Scientist: The binder covers a largely helical surface of acyl carrier protein from Erysipelotrichales, where hydrophobic side chains lie beside acidic ones. It is an antibody Fv, numbered sequentially along each chain.

The target sequence: MEYFDRIKEVLNDKLHGKELTLDSSFRDLGIDSLDLVDLVFELEEEIGVEFEDEELMSITTVKDLLTLIDKKTA

The starting heavy and light chains: VH: EVQLQESGPGLVKPSQSLSLTCTVTGYSSIGFVSYNWLRQLPGNKLEWMGYIRERGRTVYNPSLKRRISITRDTSKNQFFLQLNSVTTEDTATYYCARLEIALMTMTYYWGQGTSVTVSS VL: DIQMTQTTSSLSASLGDRVTISCRASQDISGYLNWYQQKPDGTVKLLIYYASKLQSGVPSRFSGSGSGTDYSLTISNLDQDDIATYFCQQFRSLPYTFGGGTKLEIK

Folding the sequences together gives this model.
């Protein structure tokens, strides 16, 4: 789960003390669409991949994003 | 509200290149955006041709990959289609469209369409 | 490529009716399906995305349902403004493909 810690690091200023877990939804964490866009762009650049529309539509929770990362890096 | 308008020649000769412009107005981006070209061939056949993302990545329908190019001029809020080596089978109504995805929400606005005939 | 089939090419109904338009995919698309309305003048609007979610501004008398390979669009309380051709499209995998359309006429 090396990317879990990376997500936590990128979102740190936006969490306002909330706990980040695999089941955390970005909406419930208070993460707006611009914050999610910035997070995903940073991850895409680091990994060297770009997500498809189908994949982007699937992102609701931290686990969803990590699952996509695993799929694209396998 | 987002508005898209296609422009370009309505008649192109076989073996030449088809070039279209889409002008986008009235938008603000808060999600993942792609700028799409689509066409409707005779017989109600809608075909997704490809897109360009905000950051410049392009994705094309494999059936067109060797002939299609989508580019963008962010300073003019325009994106472009070039389809090379056209035949009469490329006669269609062409649409540009802007897709935005944000946290399980999709908005997808289409232009009004422009008719292109490929004929001698 | 995933084939999308709309077996009914045209459909005639009366004002106030409830109609259902069907779409079948050649393989499981897991709800990655959109419905579009094309008016007679050629303009196209997204109605339903991800099988059942309404785009903003779309009347609630439009609804989508289905899973796996079988999907449908339902139009309740049919209105004159609903004269159009309706297309399904999968976005499960590239290339994103459309059904052949179902033309709705009001008799």
């Amino acid at each position: 789960m090396e990317y879990f810690d990376r997500i936590k690091e990128v979102l740190n200023d936006k969490l306002h003390g909330k706990e980040l877990t695999l089941d955390s939804s970005f909406r419930d964490l208070g993460i707006d669409s611009l914050d999610l866009v910035d997070l995903v762009f940073e991850l895409e650049e680091e990994i060297g991949v770009e997500f498809e529309d189908e994949e982007l539509m699937s992102i609701t929770t931290v686990k969803d994003l990590l699952t996509l990362i695993d799929k694209k890096t396998a | 509200e987002v508005q898209l308008q296609e422009s370009g020649p309505g008649l192109v000769k076989p073996s030449q290149s088809l070039s279209l412009t889409c002008t986008v107005t009235g938008y603000s981006s808060i999600g993942f955006v792609s700028y799409n070209w689509l066409r409707q061939l005779p017989g109600n056949k809608l075909e997704w041709m490809g897109y360009i993302r905000e950051r410049g990545r392009t994705v094309y329908n494999p059936s067109l990959k060797r002939r299609i190019s989508i580019t963008r001029d962010t300073s003019k809020n325009q994106f472009f289609l070039q389809l090379n080596s056209v035949t009469t089978e490329d006669t269609a109504t062409y649409y540009c469209a802007r897709l935005e995805i944000a946290l399980m929400t999709m908005t997808y606005y289409w232009g009004q369409g422009t008719s292109v005939t490929v004929s001698s | 490529d995933i084939q999308m089939t709309q077996t009914t090419s045209s459909l005639s109904a009366s004002l106030g009716d409830r109609v259902t338009i069907s779409c079948r995919a050649s393989q499981d698309i897991s709800g990655y399906l959109n419905w579009y309305q094309q008016k007679p003048d050629g303009t196209v609007k997204l109605l339903i995305y991800y099988a059942s979610k309404l785009q903003s501004g779309v009347p609630s008398r439009f609804s989508g349902s289905g899973s796996g390979t079988d999907y449908s669009l339902t139009i309740s309380n049919l209105d004159q403004d609903d004269i159009a051709t309706y297309f399904c499209q999968q976005f499960r995998s590239l290339p994103y493909t459309f059904g052949g359309g179902t033309k709705l006429e009001i008799k």

Colleague: The hydrophobic part includes target L36, V37, V40, F41, L56 and M57, and the acidic part E50, E52, D53 and E54. All structures and binding effects here are computed, and none has been tested experimentally. Each variant is compared with the reference, the best design so far.

Scientist: What does light Y32K do in CDR-L1?

Colleague: Computed binding goes down. The tyrosine packs against target E54, whereas lysine only grazes target S58. A positive charge looks attractive here, but it finds no salt bridge, so losing the ring's packing may go uncompensated.

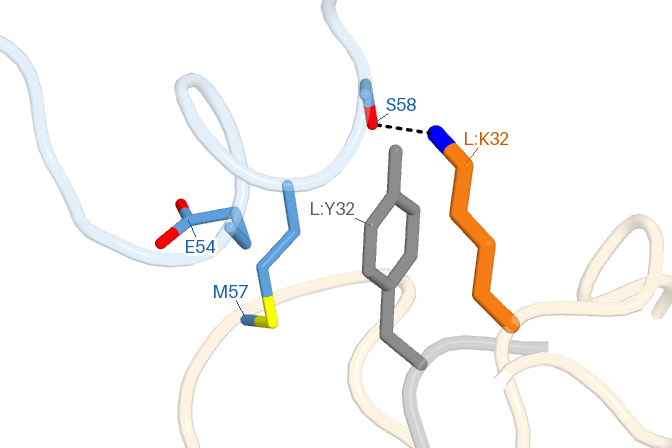
Light Y32K near target E54, M57 and S58, with the old side chain gray, the new one orange and target residues blue. The close-ups each come from a single predicted structure, whose polar contacts are dashed; the discussion ignores those that don't recur across predictions.

Scientist: And heavy F32W, in CDR-H1?

Colleague: Predicted binding is about the same. Phenylalanine lies against target L36, V37, V40, F41 and L56, and tryptophan keeps these except F41. The patch seems to accept a larger ring without rewarding it.

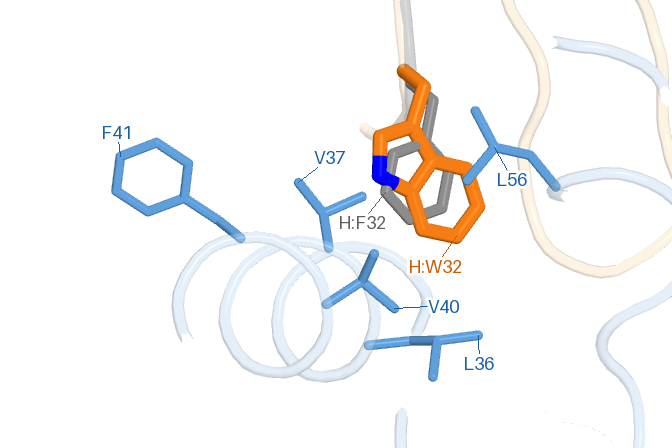
Heavy F32W with target L36, V37, V40, F41 and L56.

Scientist: What about heavy R55Y, in CDR-H2?

Colleague: That is a predicted loss. Both side chains pack against target F41, so that contact doesn't explain it. Removing a positive charge near target E44 and E45 is a possible cause.

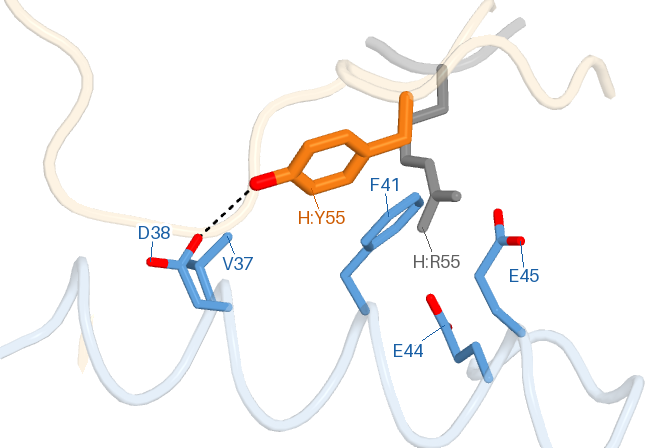
Heavy R55Y near target F41, E44 and E45.

Scientist: Suppose heavy S34G in CDR-H1 comes with heavy R53L in CDR-H2.

Colleague: Computed binding drops sharply, with no reliable docking. In the reference, heavy S34 just reaches target D53, while heavy R53 forms a salt bridge with it and a hydrogen bond to the target F51 backbone. Leucine can do neither, a plausible cause, though the glycine may also contribute.

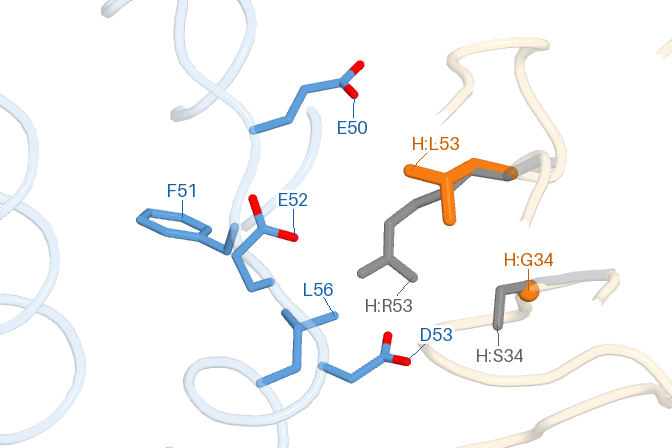
Heavy R53L and S34G, overlaid on the earlier pose, near target F51, E52 and D53.

Scientist: How does heavy I30T in CDR-H1 fare with heavy V59G in CDR-H2?

Colleague: There is no clear predicted change. Threonine brushes target S33, L34 and V37 as isoleucine does, and glycine drops valine's faint contact with target E52. Heavy R53 gains a salt bridge to E52, but the original reference stays.

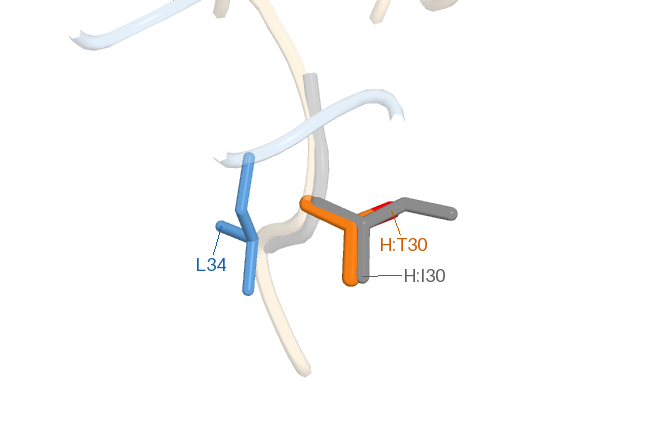
Heavy I30T beside target L34.

Scientist: And heavy G31W in CDR-H1, with heavy M104T in CDR-H3?

Colleague: The pair gives a large predicted loss, and the complex can't be placed with confidence. In the reference, the glycine lightly touches target V37 and the methionine rests on target S58. Tryptophan might crowd the loop, but the two effects can't be separated.

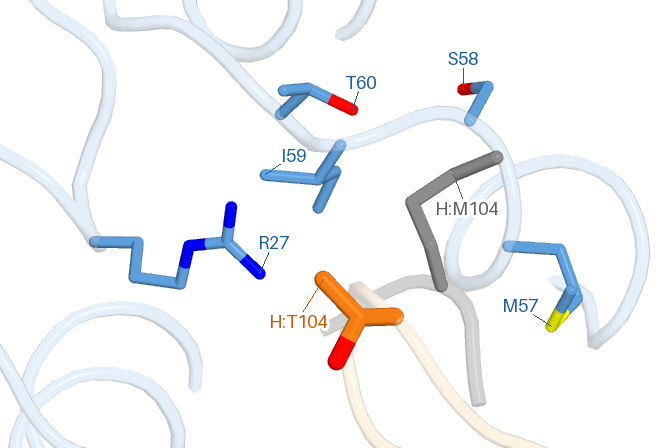
Heavy M104T, overlaid on the earlier pose, near target M57, S58 and T60.

Scientist: What happens with light F91Y, in CDR-L3?

Colleague: Computed binding holds roughly steady. Phenylalanine packs against target E54 and M57, tyrosine against E54 alone. The added hydroxyl brings no evident benefit.

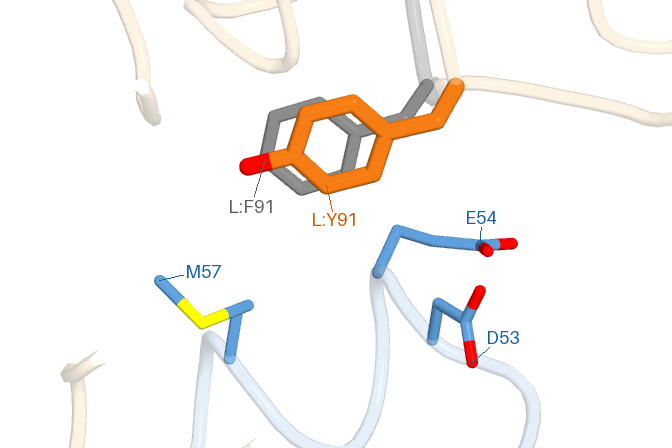
Light F91Y with target D53, E54 and M57.

Scientist: What about heavy L103F, in CDR-H3?

Colleague: Computed binding goes up, and this variant becomes the reference. Leucine packs only against target L36, while phenylalanine also reaches target F26, R27, D32 and S33. Covering more of this edge of the site probably helps.

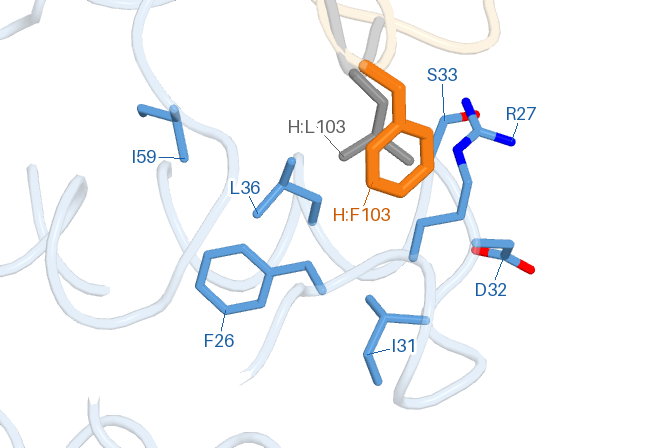
Heavy L103F among target F26, R27, D32, S33 and L36.

Scientist: Take heavy R57G in CDR-H2 together with light F91W.

Colleague: The result is a predicted loss. Glycine gives up arginine's salt bridge to target E52 and most of its contact with E50. Tryptophan keeps target E54 and M57 and adds D53, but elsewhere heavy F32 leaves target F41, heavy I101 leaves L56, and heavy Y51 loses its hydrogen bond to E52. The missing charge is a suspect, though neither mutation is tried alone.

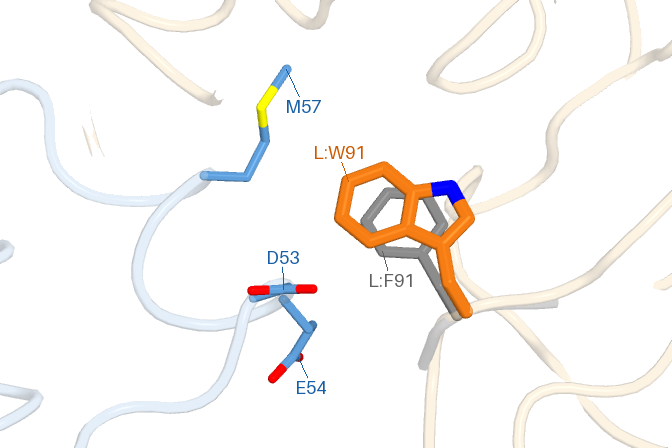
Light F91W with target D53, E54 and M57.

Scientist: And heavy Y51M, in CDR-H2?

Colleague: The prediction hardly moves. Tyrosine's hydrogen bond to target E52 gives way to methionine packing against D53, which heavy L99 now contacts too. That bond appears replaceable.

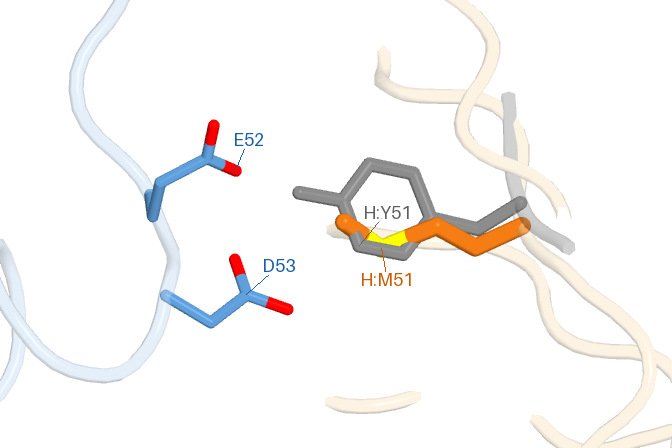
Heavy Y51M near target E52 and D53.

Scientist: How about heavy E54Q in CDR-H2 with light K53R in CDR-L2?

Colleague: They give a predicted gain, and both enter the reference. Neither original residue holds a steady contact. Now glutamine packs against target F41 and arginine grazes target M57. Removing a negative charge may suit this acidic target, but the credit belongs to the pair.

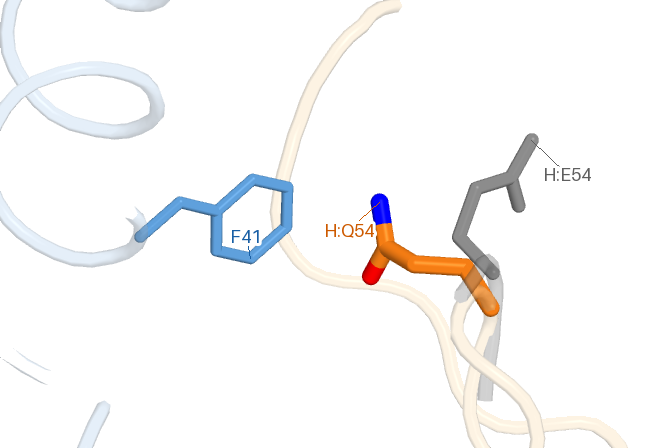
Heavy E54Q beside target F41.

Scientist: What do heavy G31P and heavy S34L do in CDR-H1?

Colleague: Computed binding falls steeply, leaving no trustworthy pose. In the reference, the glycine skims target V37 and the serine hydrogen-bonds to target D53. Proline restricts the backbone, and leucine's side chain can't make that bond. Either could be responsible.

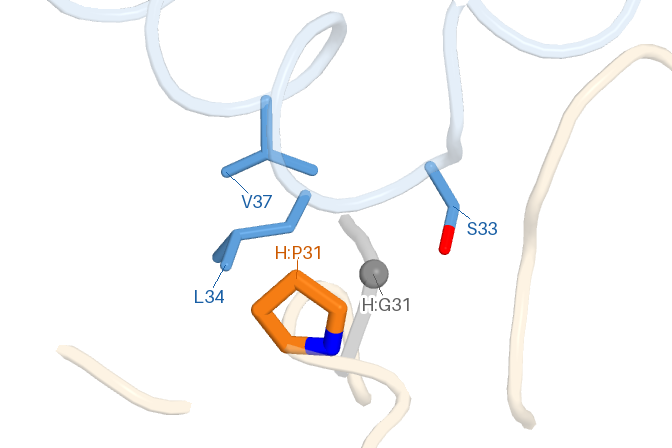
Heavy G31P near target S33, L34 and V37.

Scientist: And heavy F103I?

Colleague: Predicted binding stays about level, so phenylalanine remains. Isoleucine loses the packing against target F26 and R27 but keeps D32, S33, L36 and a backbone hydrogen bond to R27. It adds a backbone bond to target S33, while heavy I30 loses its own. Engaging this edge apparently doesn't require a ring.

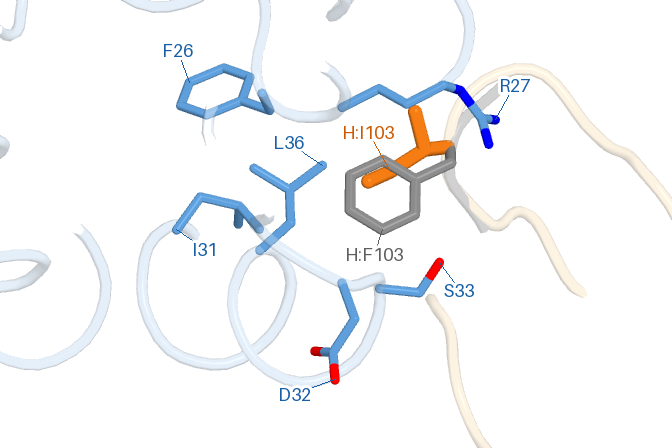
Heavy F103I among target F26, R27, D32, S33 and L36.

Scientist: What if heavy F103L comes with heavy M106G, also in CDR-H3?

Colleague: There is a large predicted loss, with no dependable placement. The pair undoes the phenylalanine gain and removes a methionine that lightly touches target M57. Leucine docks well enough in the starting design, so I suspect that glycine loosens the loop, though it isn't isolated.

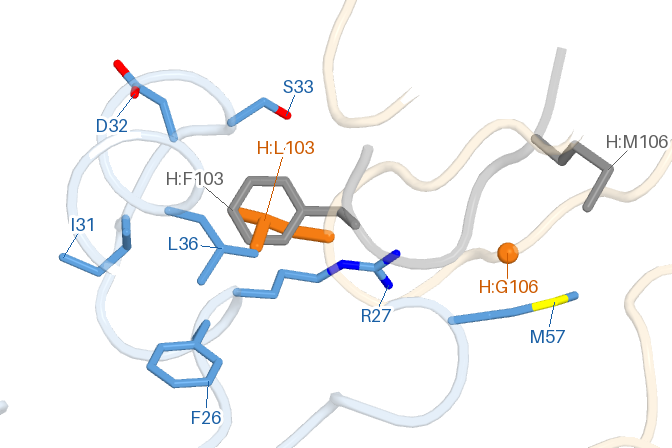
Heavy F103L and M106G near target F26, R27, L36 and M57.

Scientist: And heavy I30T with heavy Y51L?

Colleague: Computed binding goes up, and both are kept. Threonine preserves isoleucine's backbone hydrogen bond to target S33 and its packing against L34. Leucine loses tyrosine's hydrogen bond to target E52 and only brushes D53, where the ring packs. These contacts don't explain the gain, and neither mutation can claim it alone.

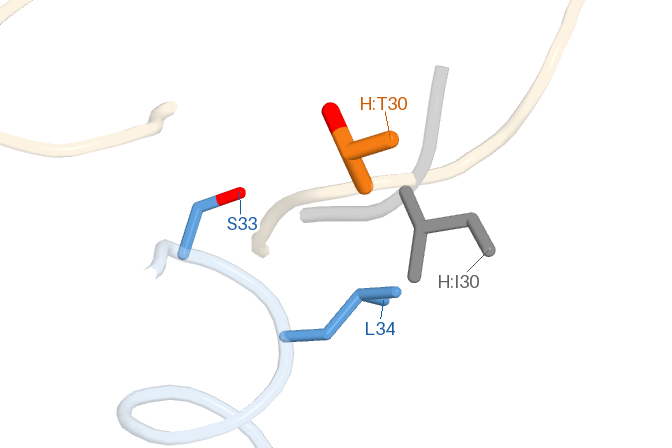
Heavy I30T beside target S33 and L34.

Scientist: Which design comes out best overall?

Colleague: That one, with heavy I30T, Y51L, E54Q and L103F and light K53R. It shows a large predicted gain over the start, and its interface is modelled with confidence.

Its sequences: VH: EVQLQESGPGLVKPSQSLSLTCTVTGYSSTGFVSYNWLRQLPGNKLEWMGLIRQRGRTVYNPSLKRRISITRDTSKNQFFLQLNSVTTEDTATYYCARLEIAFMTMTYYWGQGTSVTVSS VL: DIQMTQTTSSLSASLGDRVTISCRASQDISGYLNWYQQKPDGTVKLLIYYASRLQSGVPSRFSGSGSGTDYSLTISNLDQDDIATYFCQQFRSLPYTFGGGTKLEIK

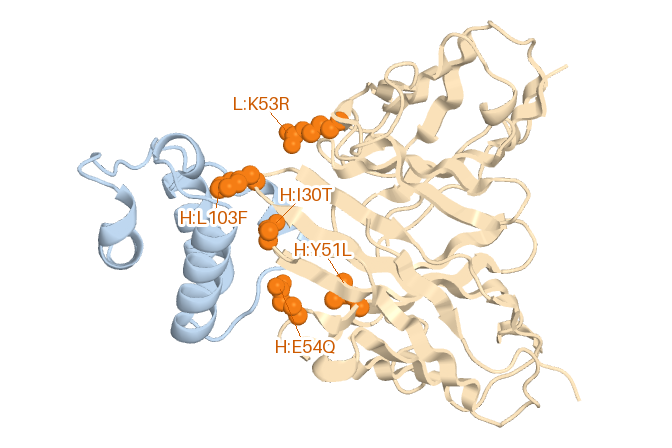
The final complex, with the target pale blue, the binder pale orange and side chains that differ from the start as orange spheres.

Scientist: So what does this target want from a binder?

Colleague: The predictions favor a hydrophobic center with positive charge alongside. Heavy 32 suits an aromatic on the patch around target V37 and V40. Heavy 103 suits phenylalanine or isoleucine by target S33 and L36, and heavy I101, M104 and M106 cover target M57. Light Y32 and a ring at light 91 pack against target E54.

Arginines at heavy 53, 55 and 57 face the acids. In the final model, they pair respectively with target D53, with E44, E45 and E50, and with E52. Heavy S34 adds a hydrogen bond to D53, while neutral glutamine at heavy 54 lies on target F41 and heavy 51 can do without its tyrosine.

The predictions argue against removing those arginines or trading the light Y32 ring for lysine. They also suggest caution with heavy G31, S34 and M106, although those steep losses all come from paired mutations.